# A nanobody interface with a plasmid stabilization protein

A glutamate projects from a helix of the target, a plasmid stabilization protein, placing a negative charge beside a patch of leucine, isoleucine and valine side chains. Together with a nearby aspartate, a short N-terminal strand and a further helix, these residues form the site considered here. The binder is a nanobody of 123 residues. Every structure described is computed, and every verdict on binding is drawn from those models rather than from measurement.

Target sequence: MNLKVNISKTAEKNLDSVLKFIEARWSKKSKEIFLLKFQKAISIIIMNPEIFPKSSVNKKYRKCVITKQSSFLYSFGANEIRIHNIIDTRQDPNKIKKDTK

Starting binder sequence: EVQLVESGGGLVKPGGSLRLSCAASGFTDSDNSMAWFRQAPGKEREFVSAISRSGLTLYADSVKGRFTISRDNAKNSLYLQMNSLRAEDTAVYYCARARGRYSFSNPEDYEYWGQGTLVTVSS

The two are predicted to dock like this:
């Protein structure tokens, strides 16, 4: 399997912000648990890129839920998985509008 | 002045273990992701594992469960613990440092590369 995992600059910035928020608001351990869930989600997508449903807001992306408050949008091709955005409703309410009904 | 220097490669029998190290120098901070890639004779360089400063890790499927990446941000060092080694793991292993804070399996995201350390798994 030669799938390359890429992350957009937007997703990178938002991930860093979410991790800082979780650690400051709750704990370092809570951040570590979030990272394990995110890592597991990426590993699942590598094995089966179609496993998560298409985003209701933008059908060219798929949405993976990490926690009750966090999800990310991704797409995939023959040789890559691309993480386009990471959204946490506790930190950035404006991104809720793109993924809520 | 920026350098990545790998060490710890060698000859090992199947089922054995090795621990690779990568010392990074000349960097002003430790915010960037780091990774291990490998290249076997006659093959393309392939992703092994990456780790961010925050501890986010990713492993190639072929090494998951057998290899463990870690980093020591205070020493600016990267490690790869390789267990249950197989003949297919024979390769030159390269340490790499990314431009970004969260980089994974795409080698184009990696700006600095070491010279490599040879791992040979053979009876």
């Amino acid at each position: 399997m030669n799938l390359k995992v890429n992350i957009s600059k937007t997703a990178e910035k938002n991930l860093d912000s979410v991790l800082k928020f979780i650690e400051a608001r709750w704990s370092k351990k809570s951040k570590e648990i979030f990272l394990l869930k995110f890592q597991k989600a990426i590993s699942i997508i590598i094995m089966n890129p179609e496993i998560f449903p298409k985003s209701s807001v933008n059908k060219k992306y798929r949405k993976c839920v990490i926690t009750k408050q966090s999800s990310f949008l991704y797409s995939f091709g023959a040789n890559e998985i691309r993480i386009h955005n990471i959204i946490d409703t506790r930190q950035d309410p404006n991104k809720i509008k793109k993924d809520t009904k | 002045e920026v350098q990545l220097v790998e060490s710890g490669g060698g000859l090992v029998k199947p089922g054995g273990s090795l621990r690779l190290s990568c010392a990074a120098s000349g960097f002003t901070d430790s915010d960037n992701s780091m990774a291990w890639f490998r290249q076997a004779p006659g093959k393309e360089r392939e992703f092994v594992s990456a780790i961010s400063r925050s501890g986010l890790t990713l492993y190639a499927d072929s090494v998951k469960g057998r290899f463990t990446i870690s980093r020591d941000n205070a020493k600016n060092s990267l490690y790869l613990q390789m267990n249950s080694l197989r003949a297919e793991d024979t390769a030159v292993y390269y340490c790499a440092r990314a431009r970004g804070r969260y980089s994974f399996s795409n080698p184009e995201d990696y700006e600095y590369w070491g010279q490599g350390t040879l791992v040979t798994v053979s009876s």

In the starting model, the binder's CDR3 loop spans the target helix bearing E12 and D16 and the strand from K4 to I7. Its CDR2 loop lies mainly against the target's helical stretch from L35 to I46. Each trial makes one or two replacements in the parent sequence, meaning the best design so far, and is judged against it.

## The CDR2 contact with Q39 and the CDR3 tyrosine

In the first trial, T57A improves predicted binding. The binder's threonine forms two hydrogen bonds with target Q39, and alanine keeps only the one made through the backbone. Binder L58 also leaves target I46, while the backbone bonds from binder R101 and Y102 to target E12 disappear. These losses do not explain the improvement. A57 enters the parent sequence.

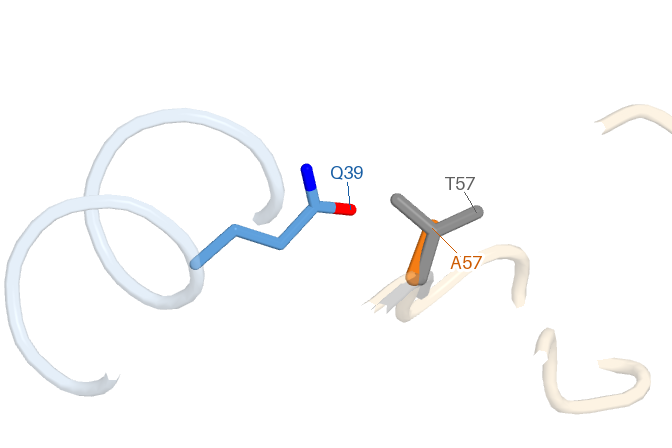
T57A beside target Q39, with the old side chain in gray, the new one in orange and the target residue in blue. Only one of the repeated predictions is pictured each time, with dashes for its possible hydrogen bonds; the discussion ignores those that don't recur across predictions.

The variant carrying A57T and Y102F is compared with the parent sequence, and its predicted binding is judged far worse. In the parent, binder Y102 rests against target I7, E12, L15 and D16 and forms a hydrogen bond with D16. The variant has no reliable modelled placement. Phenylalanine lacks the hydroxyl needed for that bond, but this trial also undoes the favorable alanine, so it cannot separate the two effects.

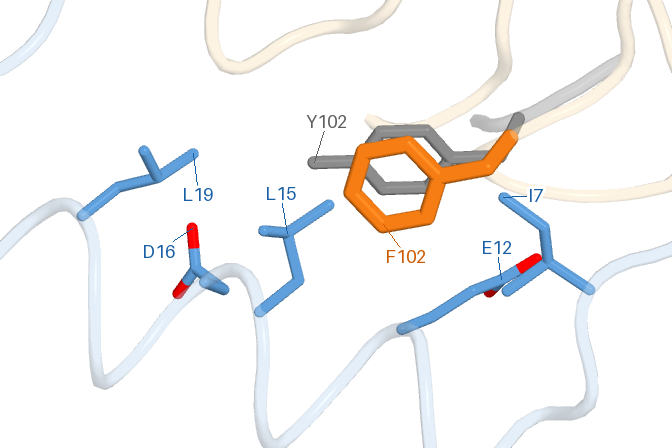
Y102F among target I7, E12, L15, D16 and L19.

The combination of L56S and Y102R is predicted to be strongly affinity-lowering. Binder L56 normally lies against target L35, F38 and Q39, a surface that serine is probably too small and polar to cover. Arginine at position 102 could in principle pair with the target's acidic residues, but it gives up the aromatic ring. With no dependable model of the complex, either replacement may be responsible, and neither is kept.

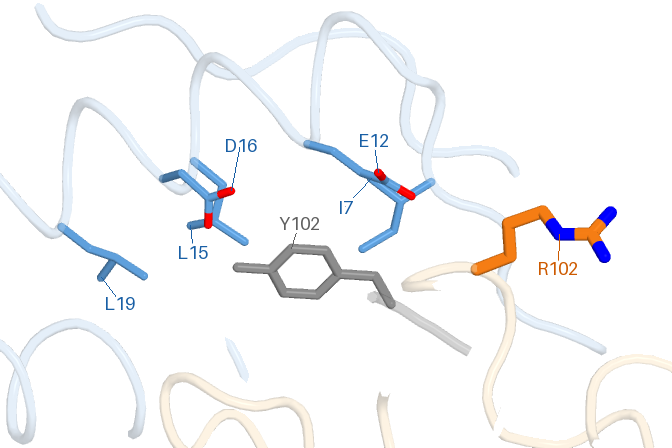
Y102R laid onto the parent's pose, with target I7, E12, L15, D16 and L19.

## The CDR3 core between strand and helix

Of the parent sequence and the F104L variant, the better predicted binder is the parent. Binder F104 contacts target V5 and I7, whereas leucine touches only V5, with which it adds a main-chain hydrogen bond. The nanobody shifts, bringing its S52, R53 and S54 into hydrogen bonds with target E12. Meanwhile, binder R101 and Y102 lose their polar links to target D16, and Y102 leaves target L15. The phenyl ring therefore seems to help set the orientation of the whole binder.

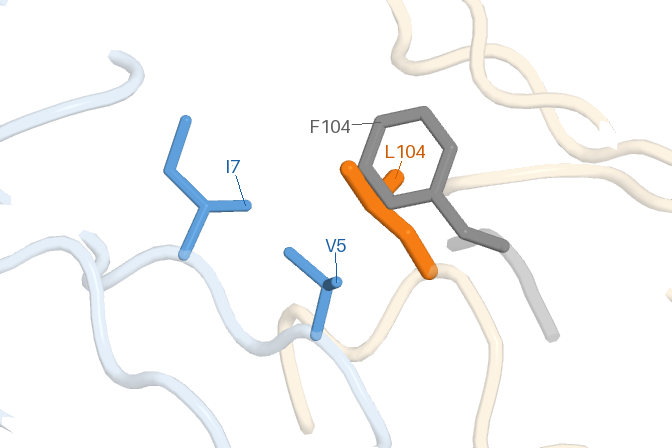
F104L next to target V5 and I7.

When the binder is modified through A57H and R101T, its predicted affinity falls sharply. Histidine retains the backbone bond to target Q39 and adds both packing and another hydrogen bond there. Threonine gives up the salt bridge from binder R101 to target D16 and only grazes target E12, and the binder changes position. Loss of the charge pair is a plausible cause, although the larger residue at position 57 may also contribute.

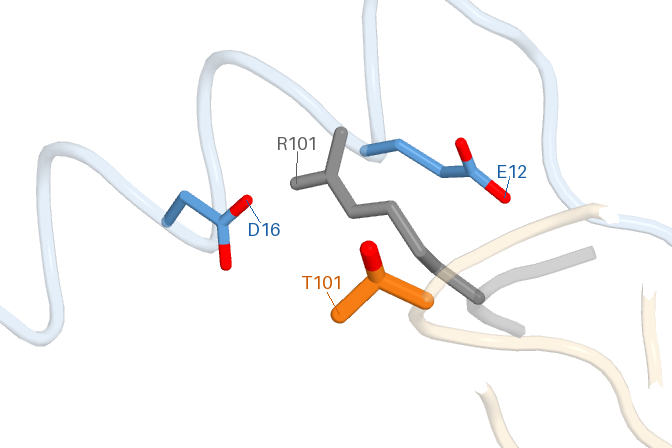
R101T with target E12 and D16.

Together, L58Y and Y102L greatly weaken predicted binding. In the parent, binder L58 contacts target V5 and I42, while Y102 reaches both the strand and the acidic helix. Leucine at position 102 remains hydrophobic but offers neither a ring nor a hydroxyl, and tyrosine at position 58 demands more room. The variant cannot be placed with confidence, which leaves the contribution of each uncertain.

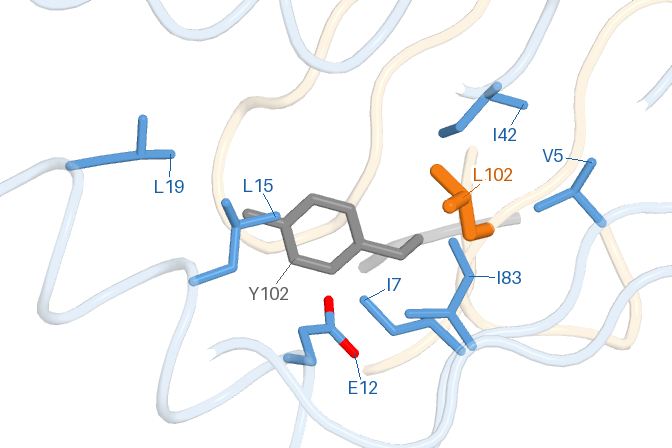
Y102L surrounded by target V5, I7, E12, L15, L19, I42 and I83.

The single replacement Y102F is assessed against the parent sequence, and its computed binding is far worse. No trustworthy bound arrangement emerges, even though only a hydroxyl has been removed. This replacement is thus sufficient for a large loss, without the A57T that accompanies it in the second trial. The likely reason is that the tyrosine's hydrogen bond to target D16 helps locate the loop, consistent with the poor results of the variants carrying arginine or leucine here.

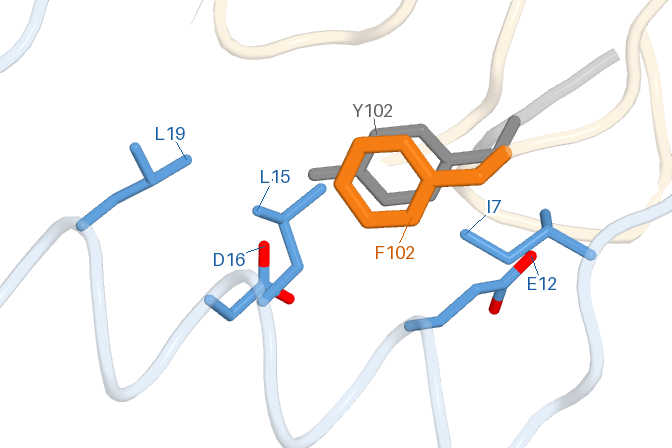
Y102F shown with target I7, E12, L15, D16 and L19.

## CDR3 around target I7 and E12

The variant with R99K and G100R is predicted to be affinity-enhancing. Binder position 99 makes no lasting contact as either arginine or lysine, and neither does G100. The new R100, however, forms a salt bridge with target E12, lies against I7 and E12, and hydrogen bonds to the backbone of I7 and S8. Arginine suits this junction because its long chain can pack while its charged tip donates several hydrogen bonds.

Three contacts also return elsewhere: binder L58 with target I46, the backbone of binder Y102 with target E12, and binder S105 with the backbone of target V5. Both replacements are carried forward.

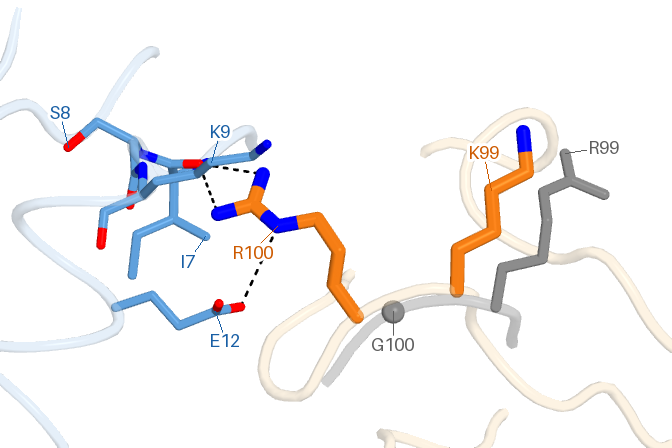
G100R and R99K with target I7, S8, K9 and E12.

Between the new parent sequence and its R100G variant, the parent is by far the better predicted binder. Glycine loses all of the arginine's interactions with target I7, S8 and E12, and the three recovered contacts vanish as well. Because binder K99 is still present, this trial isolates R100 and points to it as the source of the preceding gain.

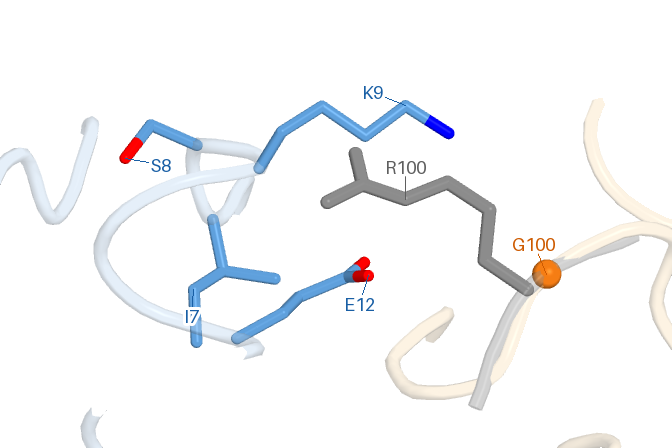
R100G near target I7, S8, K9 and E12.

With F104L introduced into the parent that now carries R100, modelled affinity drops steeply. This time leucine touches both target V5 and I7 and again makes a main-chain bond to V5, yet the binder still moves. Its S54 gains contacts with target E12 and L15, and its L56 exchanges target L35 for I42. Binder L58 leaves target I46, and R100 loses its bond to the backbone of target I7. Both F104L trials suggest that hydrophobic character is insufficient here without the size and flat shape of the ring.

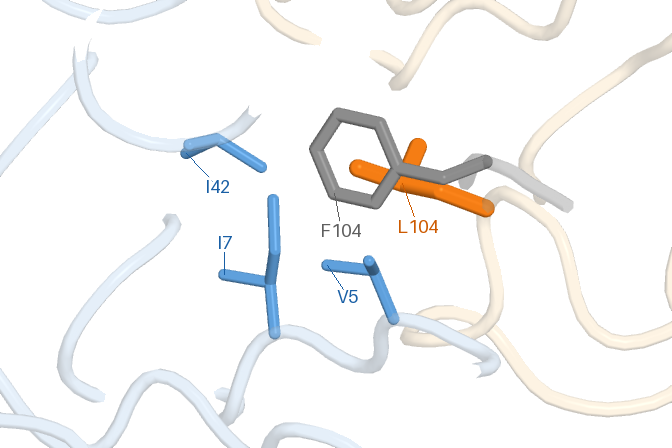
F104L with target V5, I7 and I42.

## The interface rim and the CDR2 surface

D109K has essentially no effect on predicted binding. Aspartate and lysine each only brush target N6, and binder R100 picks up a contact with target K9. Tolerance of a charge reversal suggests that position 109 lies outside the working interface. The parent sequence retains D109.

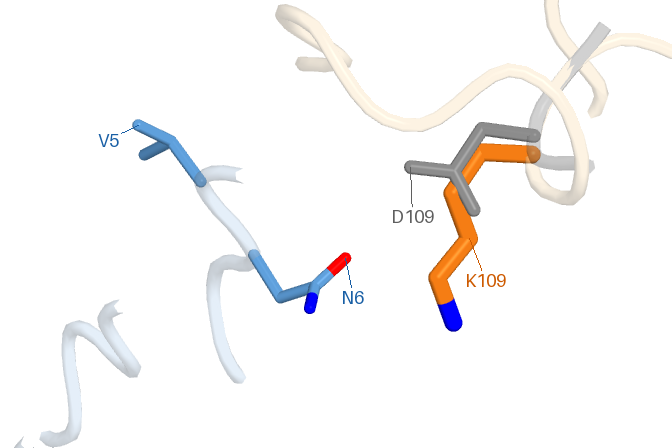
D109K beside target V5 and N6.

The S54L variant is weighed against the parent sequence, and its expected binding is worse. The binder's serine scarcely reaches target L19 and L35. Leucine presses against target D16, L19 and K20 and gains a backbone hydrogen bond to K31, but binder L58 loses target I46. The added bulk may crowd a nonpolar group against two charged residues and disturb the seating of CDR2, so a larger contact surface need not be a better one.

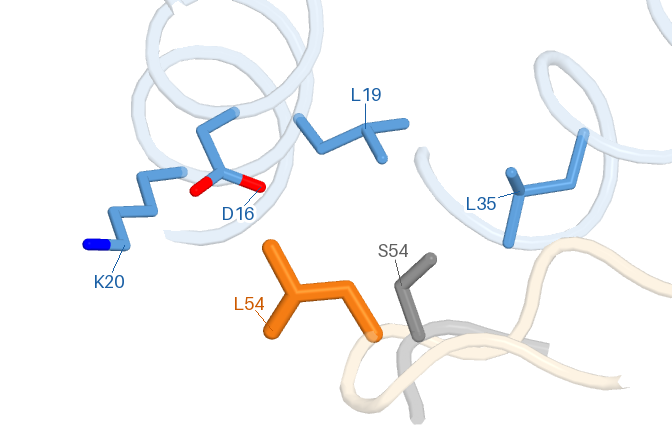
S54L facing target D16, L19, K20 and L35.

The pairing of L58Y and N106S is classed by the prediction as affinity-lowering. Tyrosine keeps the contact with target I46 and extends it to I42. Serine loses the asparagine's hydrogen bond to target N6 and most of its packing against K4. Binder S105 also loses its bond to the backbone of target V5, although binder E108 gains a salt bridge with target K4. A looser hold on the strand could explain the result, but neither replacement is tested alone.

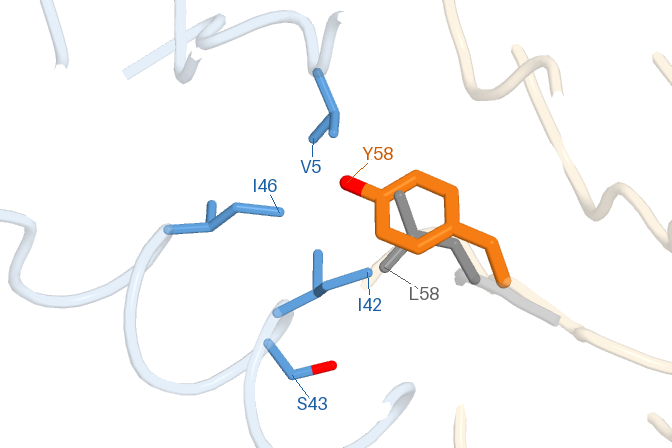
L58Y with target V5, I42, S43 and I46.

Of the parent sequence and the variant bearing L56D and F104V, the parent is predicted to bind much better. Aspartate brings a charge to the position that meets target L35, F38 and Q39, while valine shortens the side chain that covers target V5 and I7. The variant's position on the target is left uncertain. Both replacements plausibly damage hydrophobic packing, and their shares cannot be distinguished.

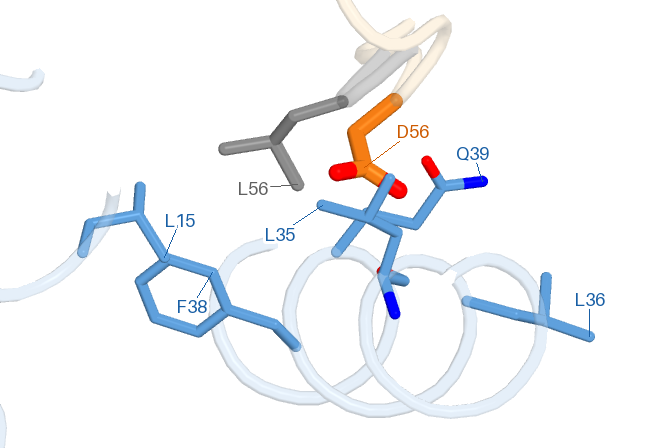
L56D superimposed on the parent's pose, with target L15, L35, L36, F38 and Q39.

## The edge of the N-terminal strand

Through S105N and P107E, the binder's predicted affinity for the target rises. Binder S105 hydrogen bonds to the backbone of target V5. Asparagine preserves that bond, adds one to the backbone of target L3, and packs against K4. At binder position 107, proline only skims target K4, and glutamate makes no persistent contact. The contacts point to N105, whose amide can both donate and accept hydrogen bonds along an exposed backbone, although an effect of E107 cannot be excluded. Both replacements join the parent sequence.

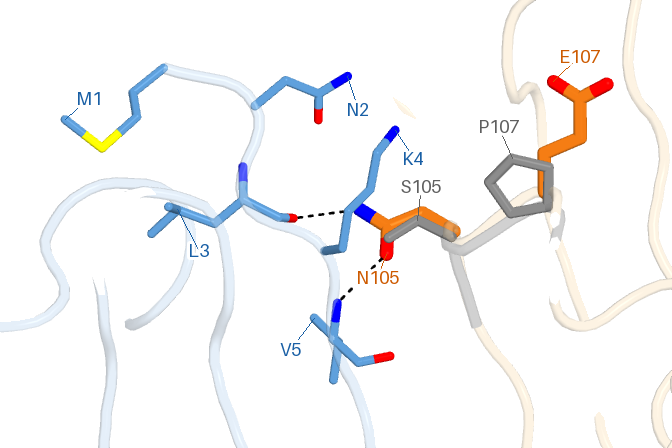
S105N and P107E alongside target M1, N2, L3, K4 and V5.

R101K combined with N105L weakens predicted binding. Lysine reproduces the arginine's packing against target E12 and its salt bridge with D16. Leucine touches target V5, but its side chain cannot bond to the backbone of L3 or V5. New contacts from binder N106 to the backbone of target V5, and from binder E108 to target K4, do not compensate. Loss of the amide is the more apparent explanation, though the paired replacements leave this an inference.

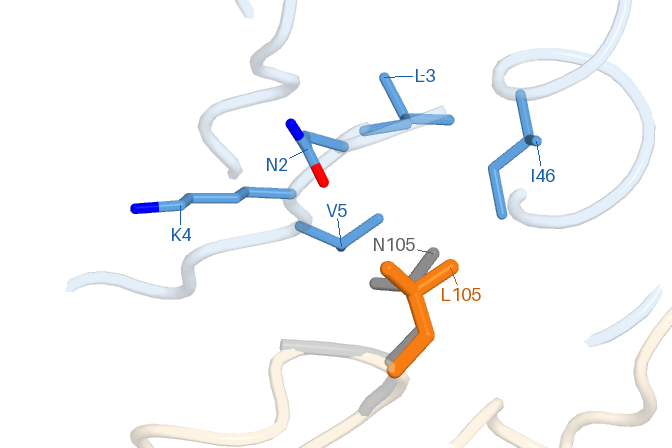
N105L with target N2, L3, K4, V5 and I46.

## The assembled interface

The best design overall carries T57A, R99K, G100R, S105N and P107E. It is predicted to bind far better than the starting nanobody, and its interface is modelled with confidence.

Final binder sequence: EVQLVESGGGLVKPGGSLRLSCAASGFTDSDNSMAWFRQAPGKEREFVSAISRSGLALYADSVKGRFTISRDNAKNSLYLQMNSLRAEDTAVYYCARAKRRYSFNNEEDYEYWGQGTLVTVSS

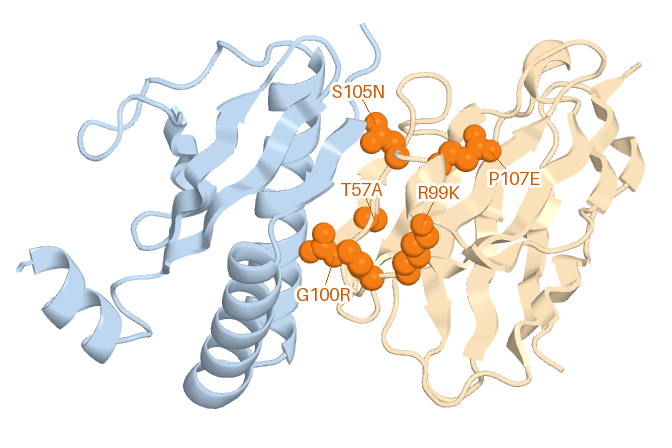
The whole final complex, with the target in pale blue, the binder in pale orange and the side chains that differ from the start as orange spheres.

The predictions favor a binder whose CDR3 holds the target's acidic helix and adjacent strand together. The clearest preferences are for arginine at binder position 100, which pairs with target E12, tyrosine at 102, which packs and bonds to target D16, and phenylalanine at 104, which covers target V5, I7 and I42. Evidence from paired replacements also supports a positive side chain at 101 facing target D16, and asparagines at 105 and 106 along the strand.

In CDR2, the models favor alanine at 57, a small residue at 54 and, less directly, leucines at 56 and 58 against the target's L35 to I46 helix. Binder position 109 accepts either charge, while 99 and 107 have no evident contact role. The changes to avoid are removing the Y102 hydroxyl or the R100 side chain, exchanging the F104 ring for an aliphatic group, and adding hydrophobic bulk at 54. A polar residue at 56 or a nonpolar one at 105 is probably also unfavorable.